# Fitting a minibinder to a metallo-hydrolase

The binder covers a patch of largely hydrophobic strands, edged by loops, on an MBL fold metallo-hydrolase from Streptomyces. It is a 92-residue minibinder that meets this surface with two helices and their connecting loop. All structures and binding outcomes here are computed predictions, not measurements.

Target: REVEDGDILDFGGGAVVIAVPGHTEGSIALHLPEPAVLFTGDAVANVGRTMLGVFNTDRARAIESLHRLAKLEVETAVFGHGDPIGRGATAALQAAAAATM

Starting binder: NEEEEEEEERIKILKVLIEFSSGAIKLIKAGIFEKIEKLFKAFIDLLKLVSPELAEKIEKGYKKAMKAGNKKSLINLLREIKKFAEEKLREQ

Co-folded model of the target and the binder:
Amino acid sequence: REVEDGDILDFGGGAVVIAVPGHTEGSIALHLPEPAVLFTGDAVANVGRTMLGVFNTDRARAIESLHRLAKLEVETAVFGHGDPIGRGATAALQAAAAATM
Amino acid sequence: NEEEEEEEERIKILKVLIEFSSGAIKLIKAGIFEKIEKLFKAFIDLLKLVSPELAEKIEKGYKKAMKAGNKKSLINLLREIKKFAEEKLREQ
């Protein structure tokens, strides 16, 4: 019923919708593999440093969602809160995921 | 049923359009332009799934804005997409 392994929905055109529950049950991220861009929504914030998003309804699930996003190869990330990262987004996401361990 | 399933998919696309347009506006305002063409292509492809007519208008406006180097016009196109999606969600 709920998405545990990060369902990937492809609308064509190279855009992939990724379920990232935890902030809300229906939270999504959007990955565009060709330009290597990720829109994280509120699953991840970048306010001084990249970190787990805040105000989560289910923190354990939010952490799982962050770890799935950290596996993506992305150059650019845009967050629901905080400044975008123009380059090096994967490294920032990986550091954020490591901080939850 | 199939009709309800199609409506749920349309709602998901509208929500994606809102998140996408908000994020793209942030990129443009932050001066991160190197990927704008591919981002707008993806926007237009997604928009075609819910409004082919608006997608055509946005595509024409995008081409004009890129020829002019007009950052403000690009942001306005994204706001138009966002408003469309928000209005359609309220009708649900």

Substitutions are always in the binder, and each mutant is built on and compared with the best design so far.

## 1. Positions 16 and 20

What happens on changing valine 16 to leucine and phenylalanine 20 to tyrosine? In the first helix, Val16 touches target Leu30, while Phe20 touches target Leu30, Leu32 and Phe39.

Result: The mutant is predicted to bind worse. Leu16 adds target Phe11 and Val17, and Tyr20 keeps the same partners. Crowding, or a hydroxyl among hydrophobic residues, could be responsible.

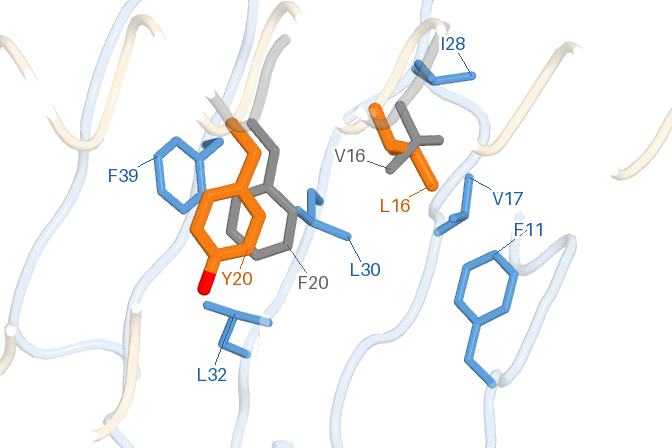
Leu16 and Tyr20 near target Phe11, Leu30 and Phe39, with old side chains gray, new ones orange and target residues blue. Here and below, any dashes link polar atoms that lie close in one sampled model; a bond that most other predictions lack is treated as absent in the text.

## 2. Position 16

What about valine 16 to phenylalanine alone, facing target Leu30?

Result: Predicted binding is worse. The ring also reaches target Val17 and Ile28, yet both enlargements here have lost ground, suggesting limited room.

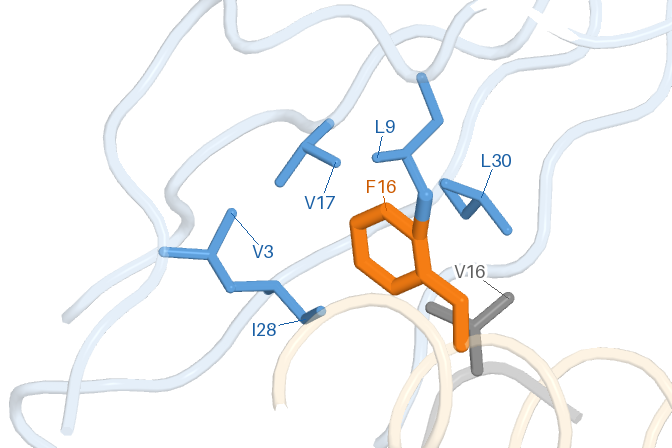
Valine 16 to phenylalanine, with target Val17, Ile28 and Leu30.

## 3. Position 9

Does glutamate 9 to arginine matter? This first-helix glutamate has no lasting target contact.

Result: Predicted binding is about the same. Arg9 also finds no partner, which probably explains the tolerance, though binder Phe20 loses target Leu32.

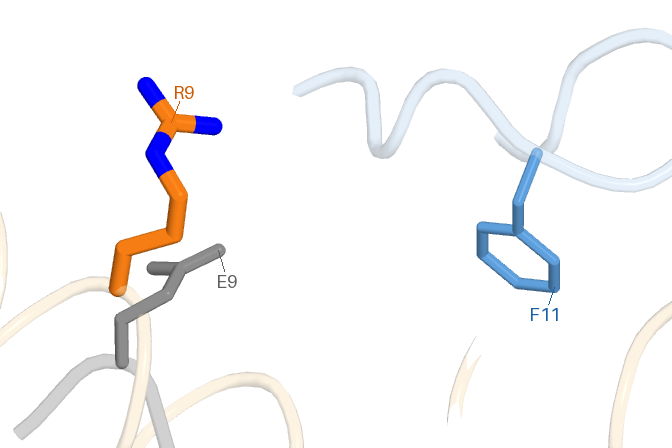
Glutamate 9 to arginine, with target Phe11.

## 4. Positions 34 and 38

What follows from glutamate 34 to arginine and lysine 38 to tryptophan? The binder's loop residue Glu34 grazes target Gly86. Lys38, in the second helix, rests on target Pro35 and forms a salt bridge with the target's own Glu34.

Result: The mutant is predicted to bind far worse, and cannot be placed reliably on the target. Tryptophan is bulky and cannot form that salt bridge, but either substitution may contribute.

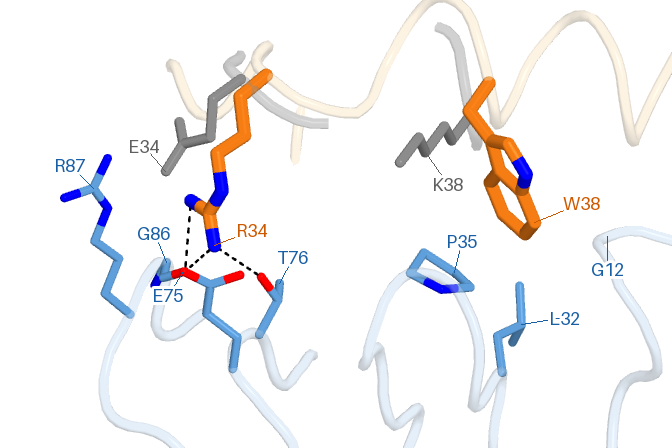
Arg34 and Trp38, with target Pro35, Gly86 and Arg87.

## 5. Position 20

How does phenylalanine 20 to methionine fare against target Leu30, Leu32 and Phe39?

Result: It is predicted to bind better and is carried forward. Met20 keeps all three partners, although binder Lys35 loses target Thr76. A flexible chain may fit these strands more comfortably than a rigid ring.

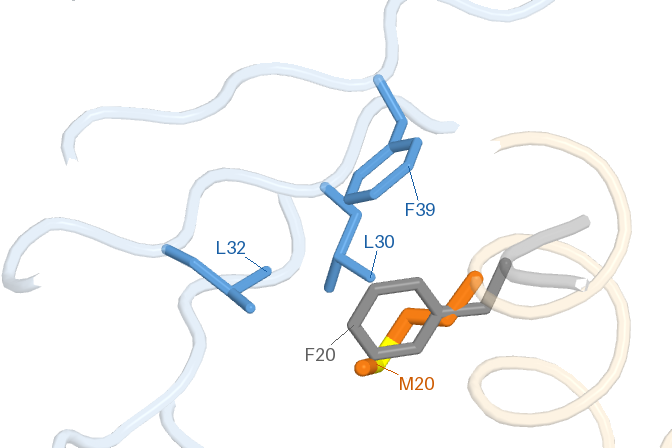
Phenylalanine 20 to methionine, with target Leu30, Leu32 and Phe39.

## 6. Positions 23 and 27

What do glycine 23 to arginine and leucine 27 to serine do? In the first helix, Gly23 just brushes target Phe39 and Val78, while Leu27 lies against target Val78 and Pro84.

Result: Predicted binding is far worse. The binder shifts position: Arg23 touches target Asp10 and Phe11, hydrogen bonding to the Asp10 backbone, and Ser27 has no stable partner. Added bulk and lost hydrophobic packing are both plausible causes.

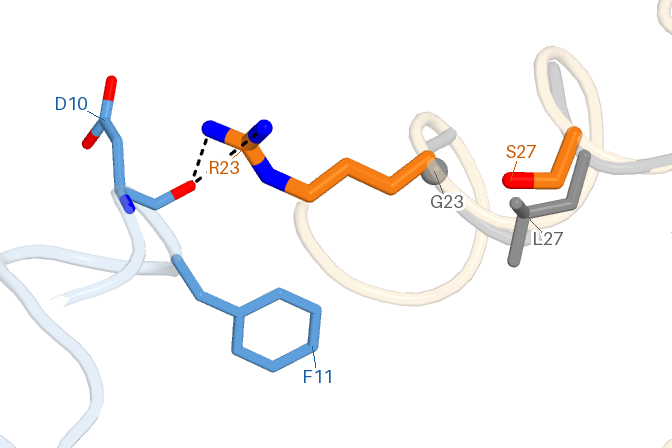
Arg23 and Ser27, with target Asp10 and Phe11 and the old binder superimposed on the new pose.

## 7. Positions 23 and 26

And glycine 23 to alanine with lysine 26 to glutamate? Gly23 skims target Phe39 and Val78; Lys26 touches target Val78 and hydrogen bonds to the backbone of target Phe79 and Gly80.

Result: This mutant is predicted to bind far worse, with no dependable placement. Glutamate cannot donate hydrogen bonds to backbone carbonyls as lysine can. Position 23 may also lack room for a side chain, but neither substitution is tested alone.

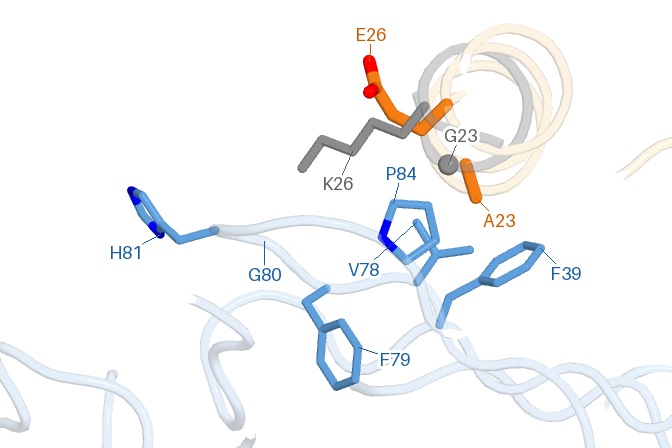
Ala23 and Glu26, with target Phe39, Val78, Phe79 and Gly80.

## 8. Positions 8 and 19

What comes of glutamate 8 to arginine and glutamate 19 to leucine? In the first helix, Glu8 has no steady partner and Glu19 grazes target Phe39.

Result: The pair is predicted to bind better, so both stay. Leu19 settles against target Ile28, Ala29 and Phe39, while Arg8 remains free. Binder Lys38 regains its salt bridge, and binder Asp45 hydrogen bonds to the backbone of target Gly12. Replacing a charge beside hydrophobic strands is a likely explanation, though the two effects are not separated.

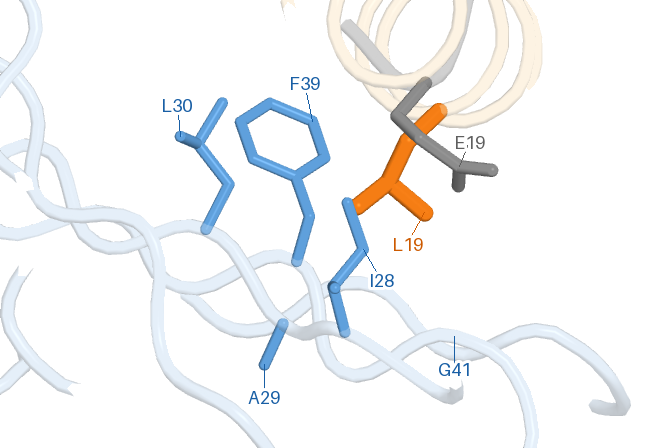
Glutamate 19 to leucine, with target Ile28, Ala29 and Phe39.

## 9. Positions 8 and 35

What is the effect of arginine 8 to tyrosine and lysine 35 to glutamate? Arg8 lacks a partner. Lys35, in the binder's loop, touches target Val37, hydrogen bonds to the backbone of target Pro35 and pairs with target Glu75.

Result: The prediction is for worse binding. Glu35 only touches target Pro35, and the Asp45 bond disappears. Tyr8 hydrogen bonds to target Asp7 and the Glu4 backbone, and binder Lys12 reaches Asp7. Swapping a salt bridge for like charges may outweigh these gains.

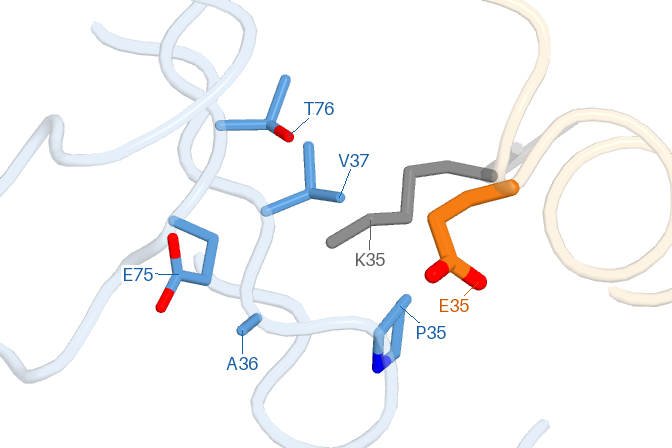
Lysine 35 to glutamate, with target Pro35, Val37 and Glu75.

## 10. Positions 24 and 42

How do alanine 24 to methionine and alanine 42 to isoleucine perform? Ala24, in the first helix, brushes target Phe39; Ala42, in the second, touches target Phe11.

Result: Predicted binding is better, and both are kept. Met24 rests on target Phe39, and Ile42 spans target Phe11, Leu32 and Pro35. Binder Lys35, Leu39 and Leu46 gain contacts, while Asp45 loses its bond. The larger side chains probably fill spare space, though their separate shares are unknown.

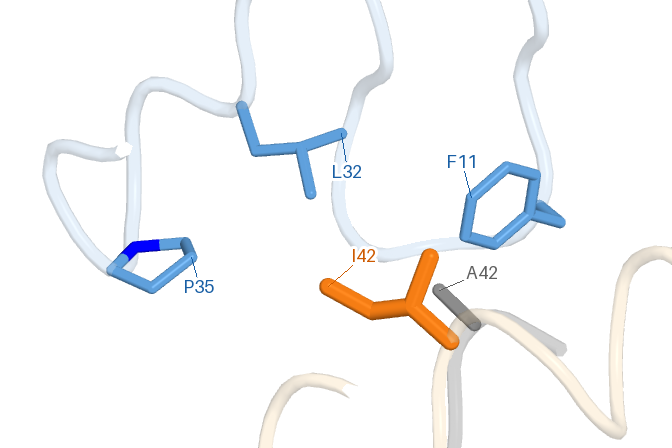
Alanine 42 to isoleucine, with target Phe11, Leu32 and Pro35.

## 11. Position 9

Does glutamate 9 to aspartate make a difference? Glu9 now grazes target Leu9.

Result: Predicted binding barely moves. The shorter Asp9 lets go of a contact that apparently matters little.

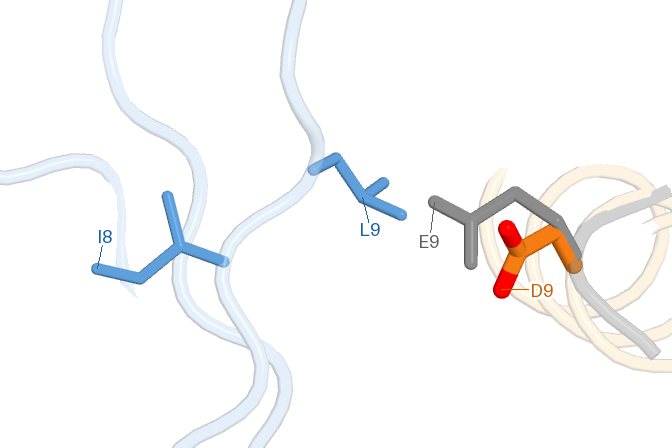
Glutamate 9 to aspartate, with target Ile8 and Leu9.

## 12. Positions 13 and 20

What about isoleucine 13 to methionine and methionine 20 to leucine? Ile13, in the first helix, brushes target Leu9; Met20 touches target Leu30 and Phe39.

Result: The mutant is predicted to bind about as well. Met13 engages target Leu9 and Leu20 keeps both partners. Binder Lys35 gains a contact while Met24 and Leu39 each lose one, so the changes may cancel.

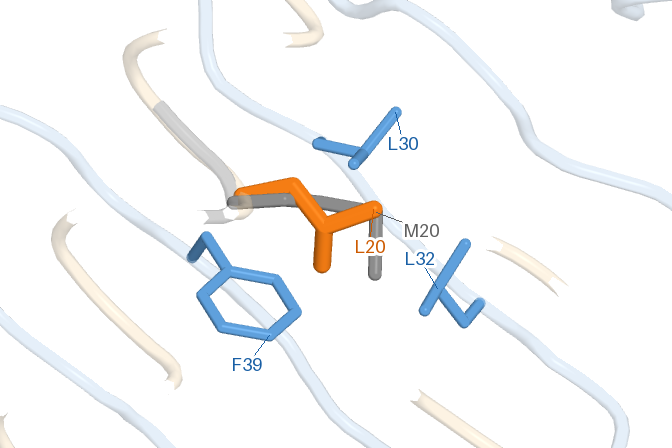
Methionine 20 to leucine, with target Leu30, Leu32 and Phe39.

## 13. Positions 7 and 39

What happens with glutamate 7 to arginine and leucine 39 to isoleucine? Glu7 has no steady partner; Leu39, in the second helix, touches target Val37 and Phe39.

Result: No clear change in binding is predicted. Arg7 stays free and Ile39 adds target Leu32. Possibly offsetting this, binder Met20 and Met24 lose target Phe39, and binder Lys35 loses target Thr76.

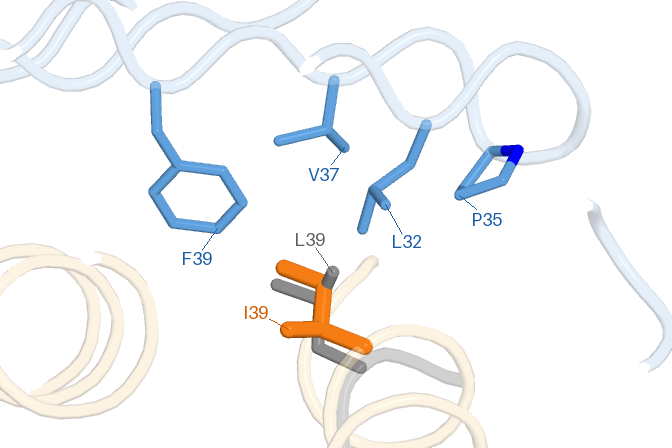
Leucine 39 to isoleucine, with target Leu32, Val37 and Phe39.

## 14. Position 15

How does lysine 15 to asparagine fare? This first-helix lysine only skims target Ile28.

Result: Predicted binding holds level. Asn15 touches just as lightly, suggesting a peripheral position.

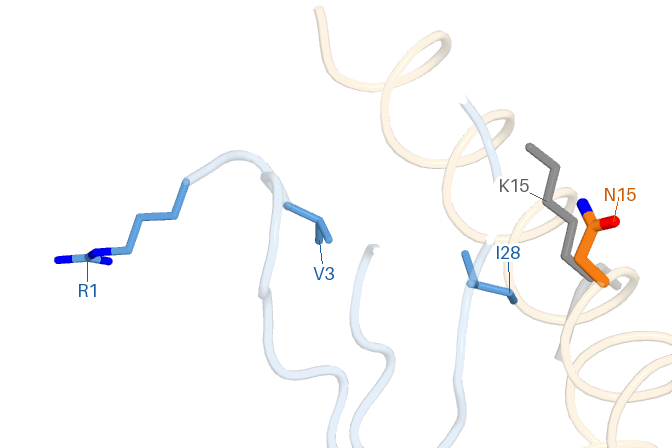
Lysine 15 to asparagine, with target Arg1, Val3 and Ile28.

## 15. Positions 34 and 92

What do glutamate 34 to asparagine and glutamine 92 to asparagine change? Binder Glu34 grazes target Arg87; the terminal Gln92 has no lasting contact.

Result: Binding is predicted to be similar. Neither asparagine holds on to the target, so the charge at 34 seems dispensable.

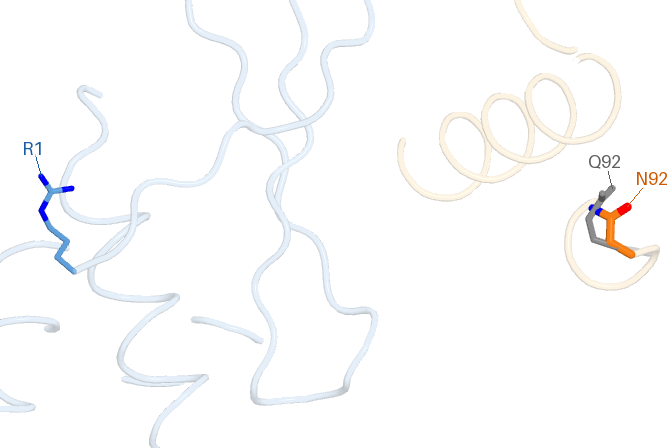
Glutamine 92 to asparagine, with target Arg1.

## 16. Position 92

What about glutamine 92 to threonine, at that unengaged chain end?

Result: Predicted binding is essentially unchanged, probably because Thr92 also stays clear of the target.

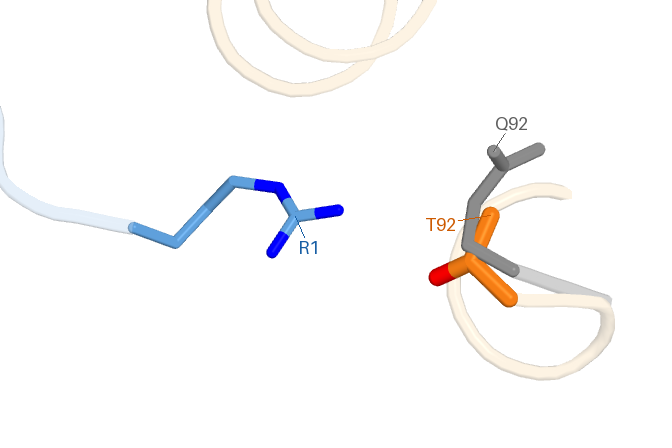
Glutamine 92 to threonine, with target Arg1.

## What this target wants

Mutant 10 is the best overall, carrying Arg8, Leu19, Met20, Met24 and Ile42. It has a confidently modelled interface and is predicted to bind far better than the starting design.

Final binder: NEEEEEERERIKILKVLILMSSGMIKLIKAGIFEKIEKLFKIFIDLLKLVSPELAEKIEKGYKKAMKAGNKKSLINLLREIKKFAEEKLREQ

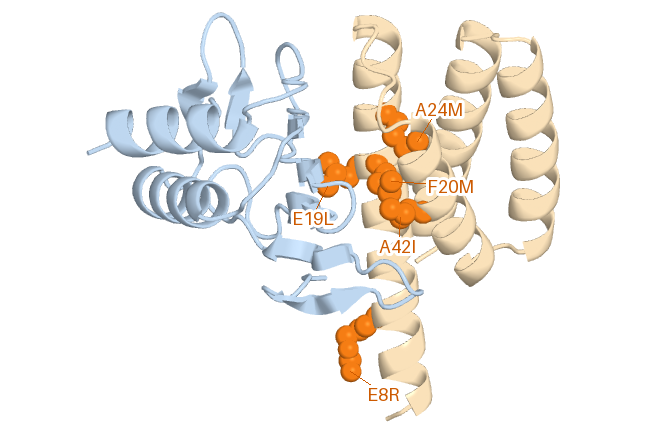
The final complex, with the target pale blue, the binder pale orange and side chains that differ from the start as orange spheres.

The predictions favor a hydrophobic, nonaromatic binder face. Leu19, Met20, Met24 and Leu39 gather around target Phe39; Ile42 and Leu46 cover target Phe11; and Leu27 meets target Val78 and Pro84. Leucine at 20 and isoleucine at 39 appear tolerated. Positions 16 and 23 seem best left small, as valine and glycine.

At the rim, the predictions favor keeping binder lysines: Lys26 for the target backbone at Phe79 and Gly80, Lys35 for target Glu75, and Lys38 beside target Pro35. The evidence for these, and for Gly23 and Leu27, comes from paired substitutions.

On this evidence, avoid bulk at 16, 23 and 38, acids at 19, 26 and 35, and a small polar residue at 27. The substitutions tried at 7, 9, 15 and 92 make little predicted difference.